User: The target is plasmid stabilization system protein ParE.

Target sequence: MNYRIELAATAKADIRETTRWLRDEASQAVADRWLAGLDKAMATLASCPLLCPVAAENDKFDVEIRELLHGRKKNKYRIIFTIRDDQVFILYVRHVVRDEIEPETAP

Starting minibinder sequence: MRSKEERKKIAEQFLKVARKIEDEEELLKYMLKFLEKNFKADPEIVEAFRFQAESVENWKELDRLVEAVVEVVLSQ

A model of the two together, with the target as the first chain:
Amino acid sequence: MNYRIELAATAKADIRETTRWLRDEASQAVADRWLAGLDKAMATLASCPLLCPVAAENDKFDVEIRELLHGRKKNKYRIIFTIRDDQVFILYVRHVVRDEIEPETAP
Amino acid sequence: MRSKEERKKIAEQFLKVARKIEDEEELLKYMLKFLEKNFKADPEIVEAFRFQAESVENWKELDRLVEAVVEVVLSQ
Repeated sequence: MNYRIELAATAKADIRETTRWLRDEASQAVADRWLAGLDKAMATLASCPLLCPVAAENDKFDVEIRELLHGRKKNKYRIIFTIRDDQVFILYVRHVVRDEIEPETAP
Repeated sequence: MRSKEERKKIAEQFLKVARKIEDEEELLKYMLKFLEKNFKADPEIVEAFRFQAESVENWKELDRLVEAVVEVVLSQ
């Protein structure tokens, strides 16, 4: 069964912040490559999102949240998502060093 | 579809072998082989594992992936 992948407003904001930072600090080309890699990573959640472990912050949320790790070393990100029926909702995209996620108002 | 008792037995067997492996690359190879054997009808599960394995860089991340494999076995 394939899941439909949706981005929450919070995840869209995270992505815009990261791509803006990469553009300003490096180049538009670096930001575009990062986004293309991220899109590919998020697409893998369509087939088996249960292979992604439950996130460490799960107890802070009223729904089960999971994480997909993407990248390596200094360029590693956490894709934080929840599963609802046949959909994967991506809630956050955070660099692994920035660990503090908290629940926000539900979309 | 496997019964609940069969899934539990398969998960226990997986963990017994996984706990004995002390090399990160050997453990990843074992998990891939295990998924290929036990989820032949679902090649997308194997593909998803391969993608995640590329980002694994330490034992903490590998242990979490072991737990995720157990959960998939128990749910499938």

Every structure and binding outcome discussed here is computed, not measured.

In binder helix 3, I45 touches target C48, F49 touches target L51, and F51 lies against target A41 and T44. In helix 4, R64 meets target P53, hydrogen-bonds to the V54 backbone and pairs with E67. Does I45V/F49N/F51T/R64Y tend to improve or spoil predicted binding?

Advisor: It spoils predicted binding badly, so the starting design remains the running best. The mutant cannot be placed reliably on the target. Shrinking hydrophobic side chains while removing a salt bridge probably takes away too much, though no single edit can be blamed.

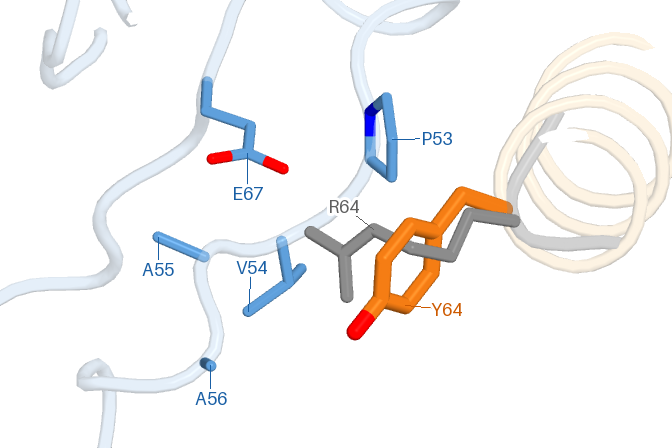
R64Y is overlaid on the earlier pose near target P53, V54 and E67, with the old side chain gray, the new one orange and target residues blue. Throughout, dashed lines are the polar contacts of just the one model drawn; the text counts only contacts that most of the models share.

User: Binder E61, in helix 4, rests on target L69 and forms a salt bridge with target K76. How does E61Q compare with the running best in predicted affinity?

Advisor: It falls short in the predictions and is dropped. Q61 still touches target L69, but a hydrogen bond replaces the salt bridge to K76. Although binder V72 gains contact with target C48, the neutral amide appears to be a poorer partner for lysine than a carboxylate.

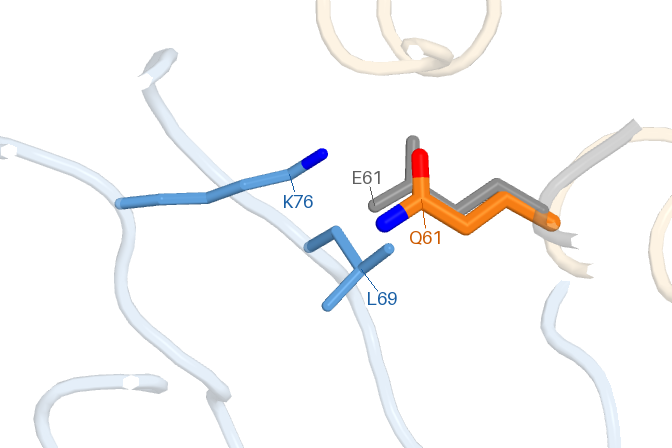
E61Q is shown with target L69 and K76.

User: In binder helix 3, E44 touches target S47 and F49 touches target L51, while binder loop residues K40 and N58 make no lasting contact. Would K40P/E44Q/F49V/N58T be a step backward?

Advisor: Yes, predicted binding worsens. Q44 and V49 keep the same partners, and the edited loop residues stay clear of the target. Binder I45 gains target L51, while binder A68 loses target P53. These shifts do not reveal which edit is responsible.

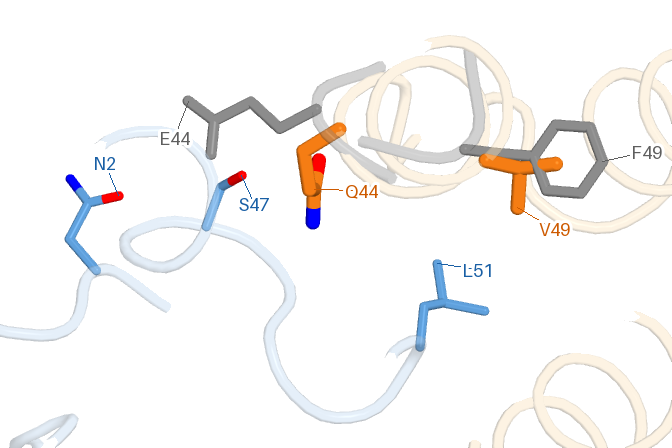
E44Q and F49V are shown with target N2, S47 and L51.

User: Binder V72, in helix 4, sits against target L50 and L51. Is V72F expected to improve or spoil binding?

Advisor: It is expected to improve it, and this mutant becomes the running best. F72 keeps both leucines and also reaches target C48, so the larger ring probably covers this hydrophobic patch more fully. Meanwhile, binder A68 loses target L51, and binder E71 loses both its salt bridge with target R66 and its closeness to the like-charged target E64.

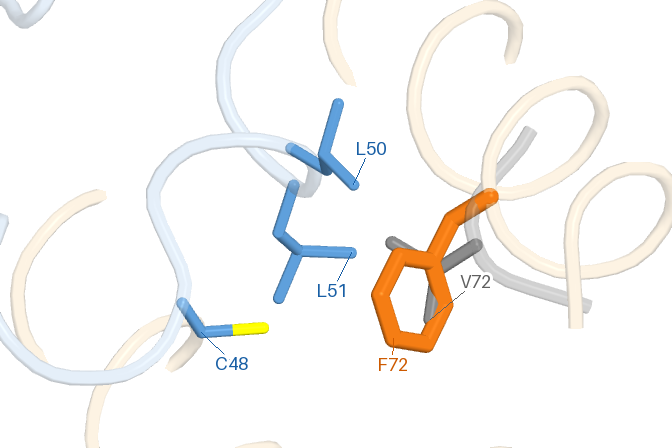
V72F is shown with target C48, L50 and L51.

User: Binder loop residue E57 lies against target R72, K73 and K76, forms salt bridges with them and hydrogen-bonds to the K73 backbone. How does E57Y compare with the running best?

Advisor: Its predicted affinity falls far short. Y57 retains only packing against target R72. Binder F51 and S55 pick up target K40 and H70 respectively, but binder F49 loses target L51, and S55 loses its bond to the target L69 backbone. The likely cause is that neutral tyrosine cannot complement this cluster of positive charges.

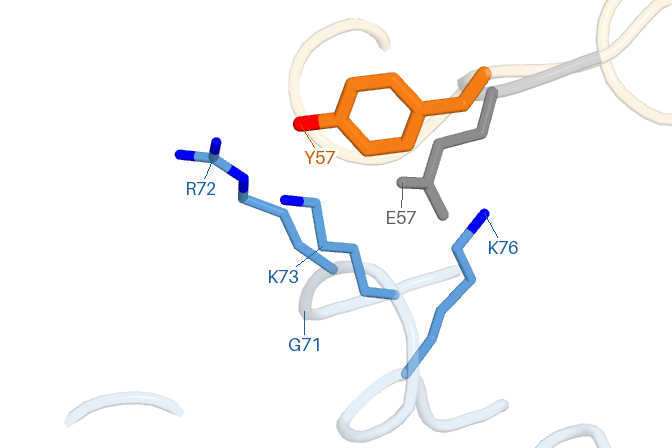
E57Y is shown with target R72, K73 and K76.

User: Binder I45, in helix 3, contacts target C48. Would I45V alone be a step backward?

Advisor: No, in the predictions it is more like standing still, and the running best is unchanged. V45 still reaches target C48, suggesting that the smaller branched side chain suffices. Binder F49 loses contact with target L51 at no apparent cost.

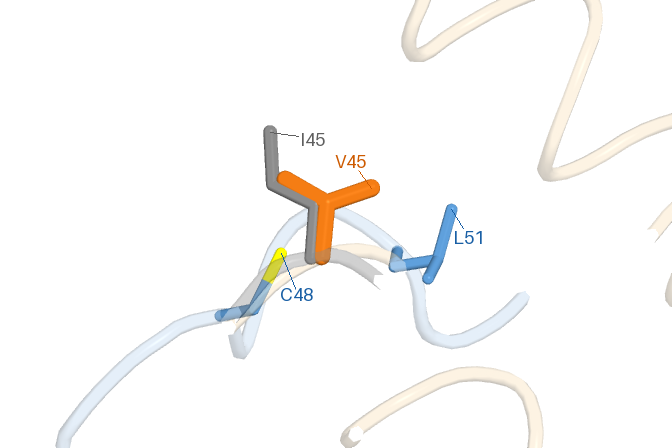
I45V is shown with target C48 and L51.

User: Binder S55, in helix 3, touches target L69 and hydrogen-bonds to the backbones of L69 and G71, while its own backbone bonds to target K76. Does S55D tend to improve or spoil binding?

Advisor: It is predicted to spoil it. D55 keeps the bonds to target G71 and K76, but leaves L69 and lies against H70 and G71. Aspartate is larger and lacks serine's hydroxyl donor, so it may fit this stretch of backbone less well.

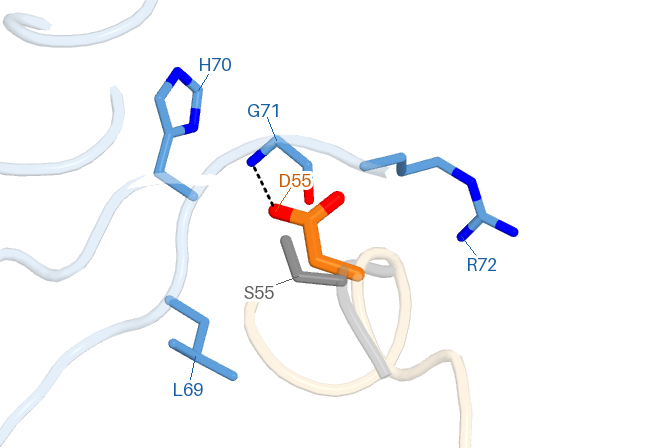
S55D is shown with target L69, H70 and G71.

User: Binder F51, in helix 3, rests on target A41 and T44. How does F51Y compare with the running best?

Advisor: It matches it closely in modelled affinity and is not carried forward. Y51 preserves the packing and adds a hydrogen bond to target H70. That bond may only repay the cost of taking the hydroxyl out of water.

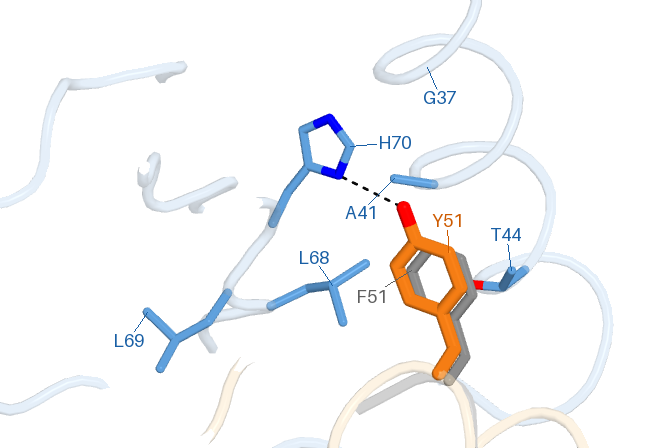
F51Y is shown with target A41, T44 and H70.

User: Would E61A, at the helix 4 glutamate that touches target L69 and pairs with target K76, be a step backward?

Advisor: Yes, predicted binding worsens sharply. A61 has no salt bridge and only grazes target L69. Glutamine, which keeps the packing and a hydrogen bond, costs less in the starting design, so both reach and charge seem to matter.

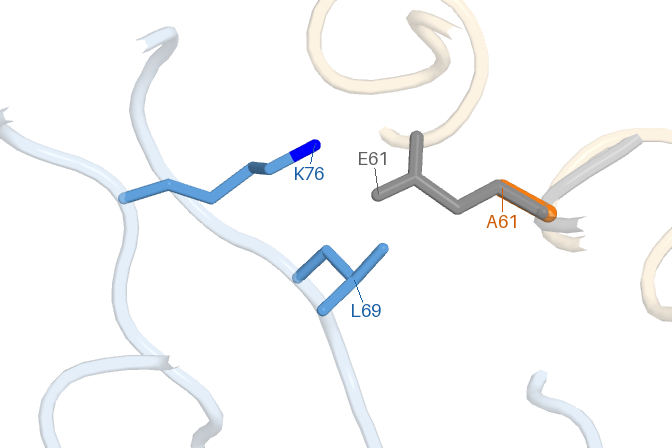
E61A is shown with target L69 and K76.

User: E61S puts a small polar residue in place of that same partner of target L69 and K76. Does it tend to improve or spoil binding?

Advisor: It spoils computed binding severely. S61 hardly reaches target L69, and its hydroxyl is probably too far from K76 to replace the carboxylate. New contacts from binder F51 to target K40 and H70 do not compensate.

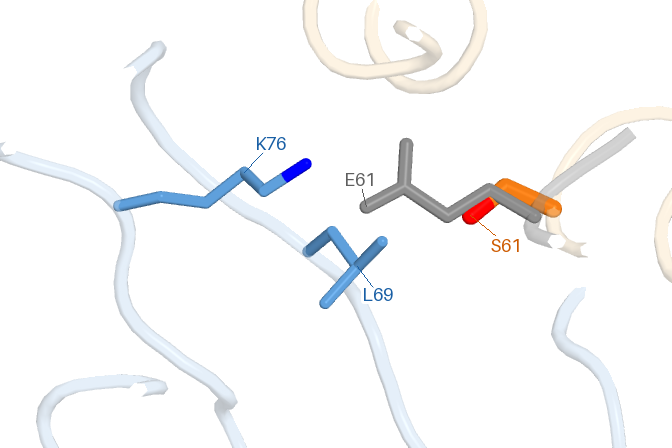
E61S is shown with target L69 and K76.

User: Binder E44, in helix 3, touches target S47. How does E44Q alone compare with the running best?

Advisor: Its predicted affinity is about the same, so E44 stays. Q44 also touches target S47, which suggests that this contact needs no charge. It also makes E44Q an unlikely cause of the loss in K40P/E44Q/F49V/N58T.

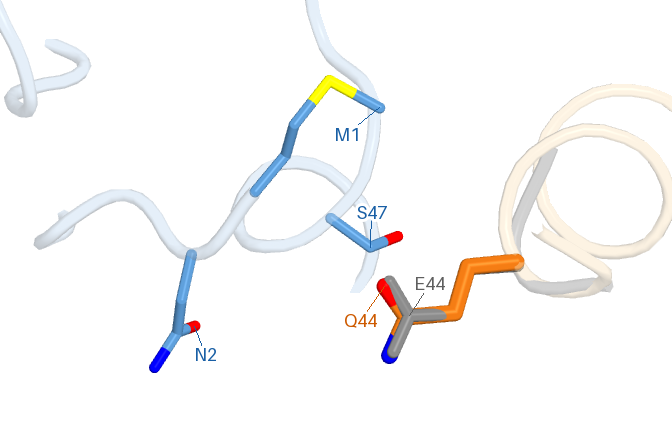
E44Q is shown with target M1, N2 and S47.

User: Binder S55, in helix 3, touches target L69 and hydrogen-bonds to target L69, G71 and K76. Would S55H be a step backward?

Advisor: Yes, predicted binding worsens. H55 lies against target L69, H70 and G71 and keeps the bonds to G71 and K76, but loses the bond to L69. As with aspartate, a larger side chain seems to fit less well.

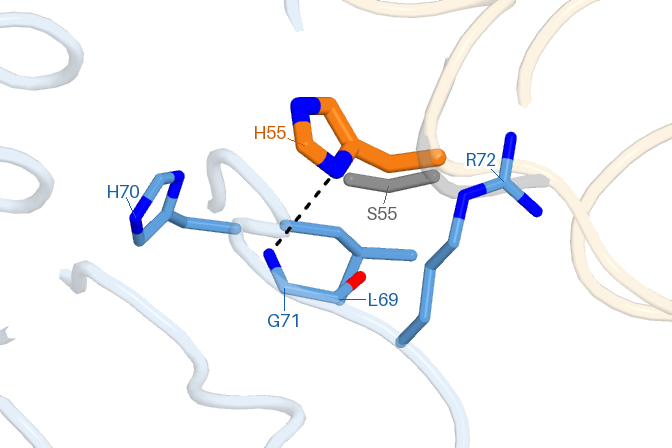
S55H is shown with target L69, H70 and G71.

User: Binder E44 meets target S47, and binder E61 meets target L69 and K76. Further along helix 4, V69 just brushes target L51, and F72 covers target C48, L50 and L51. Does E44H/E61A/V69D/F72Y tend to improve or spoil binding?

Advisor: It spoils predicted binding greatly, so the running best still carries only V72F. No dependable bound arrangement emerges. E61A is very damaging alone and could account for this. Adding a charge and a hydroxyl near the hydrophobic patch may also hurt, but those effects cannot be separated.

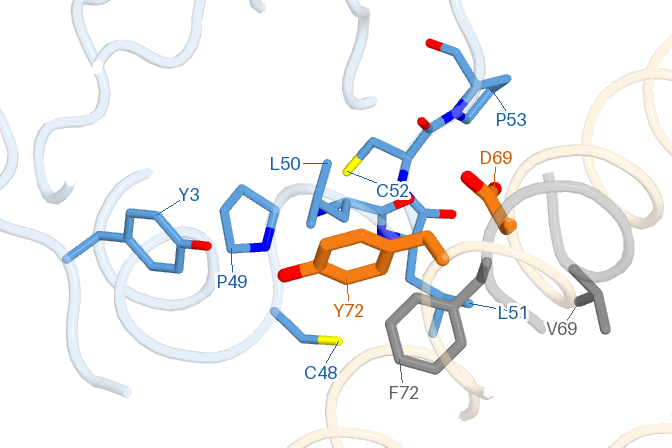
F72Y and V69D are overlaid on the earlier pose near target C48, L50 and L51.

User: In binder helix 3, I45 touches target C48, and Q52 bonds to the target L51 backbone and contacts target C52 and L68. In helix 4, E61 meets target L69 and K76, and A68 touches target P53. How does I45F/Q52V/E61L/A68M compare with the running best?

Advisor: It falls far short in predicted affinity, and its placement is uncertain. Harm from losing the E61 charge would fit the earlier results, and valine cannot make glutamine's side-chain hydrogen bond, but no edit is isolated.

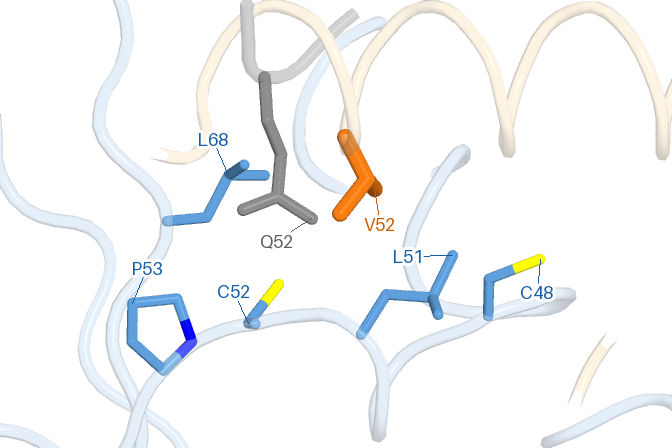
Q52V is shown with target L51, C52 and L68.

User: Binder E5 and K8 in helix 1, L28 in helix 2 and loop residue K40 have no lasting target contacts. Would E5K/K8R/L28K/K40P be a step backward?

Advisor: No, predicted binding stands still, and the edits are not kept. The new residues also stay off the target. Binder F49 loses target L51, and binder S55 gains target H70 but loses its bond to L69, so that bond alone may not explain the preference for serine.

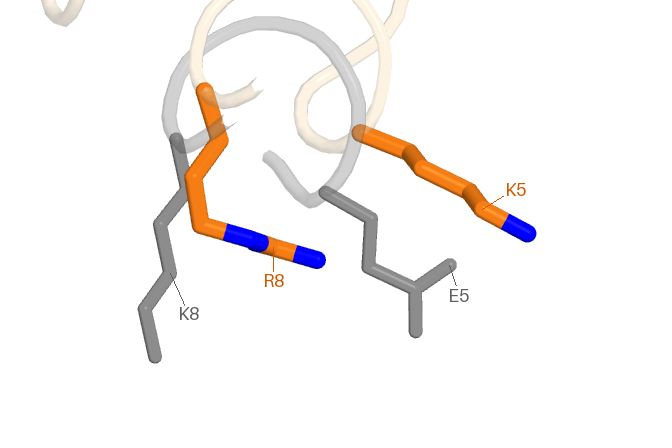
E5K and K8R are shown with no target residue close enough to draw.

User: In binder helix 3, I45 touches target C48 and the E54 backbone bonds to target R72. Binder V70 and S75, in helix 4, make no persistent contact. Does I45V/E54Q/V70A/S75M tend to improve or spoil binding?

Advisor: It improves predicted binding and becomes the running best. V45 and Q54 keep their contacts, A70 stays clear, and M75 reaches target L50. Binder A48 gains target C48, while binder F49 loses target L51. Methionine plausibly extends the hydrophobic coverage, but no mutant tests it alone.

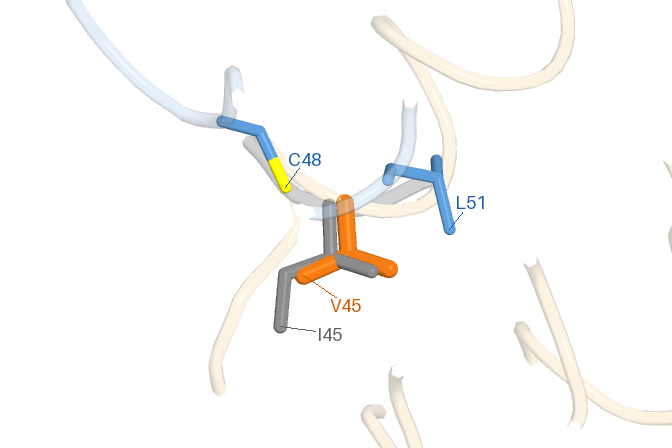
I45V is shown with target C48 and L51.

User: Binder Q54 bonds to target R72 through its backbone. How does Q54K compare with the running best?

Advisor: It matches it closely in predicted affinity and is not kept. K54 makes the same backbone bond, which probably explains why the side chain matters little.

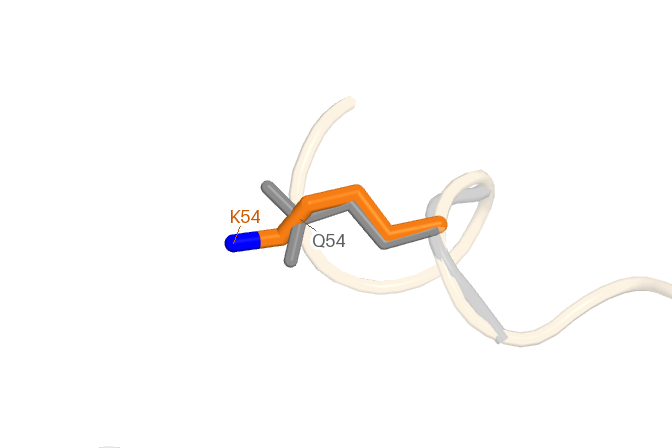
Q54K is shown with no target residue close enough to draw.

User: Binder A48, in helix 3, touches target C48. Would A48L be a step backward?

Advisor: No, modelled binding holds level, and A48 stays. L48 adds contact with target L51, while binder E57 loses its packing against target K76, so the changes may offset each other.

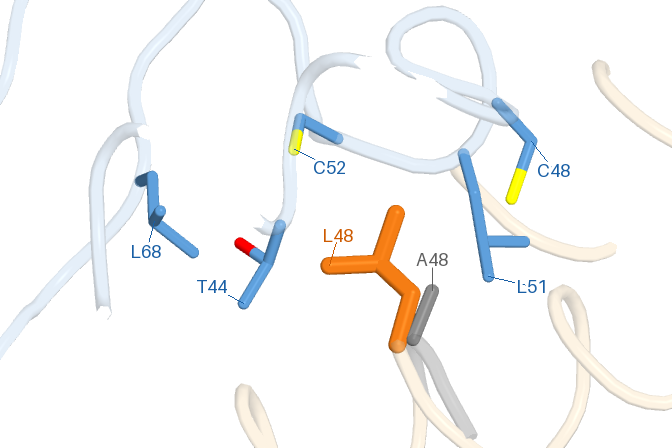
A48L is shown with target T44, C48 and L51.

User: Which design is best overall, and what does this target want from a binder?

Advisor: The best carries I45V/E54Q/V70A/V72F/S75M and is predicted to bind far better than the start.

Final sequence: MRSKEERKKIAEQFLKVARKIEDEEELLKYMLKFLEKNFKADPEVVEAFRFQAQSVENWKELDRLVEAVAEFVLMQ

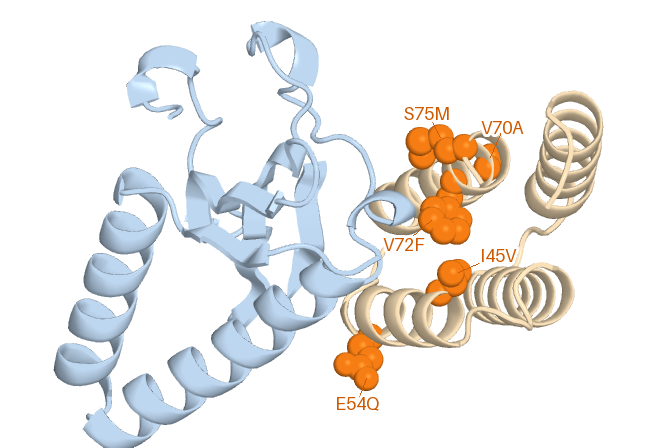
The final complex has the target pale blue, the binder pale orange and side chains that differ from the start as orange spheres.

The predictions favor glutamates at binder positions 57 and 61, facing the positive cluster of target R72, K73 and K76, and a small serine at 55 against the target backbone. They also favor hydrophobic coverage of target C48, L50 and L51, with phenylalanine at binder position 72, valine or isoleucine at 45, and possibly methionine at 75.

Phenylalanine and tyrosine both appear to suit binder position 51. Binder Q52 and R64 bond to the target backbone and seem worth keeping, although neither is edited alone. Binder positions 44, 48 and 54 tolerate some change. The predictions argue against edits that neutralize E57, neutralize or shorten E61, or enlarge S55.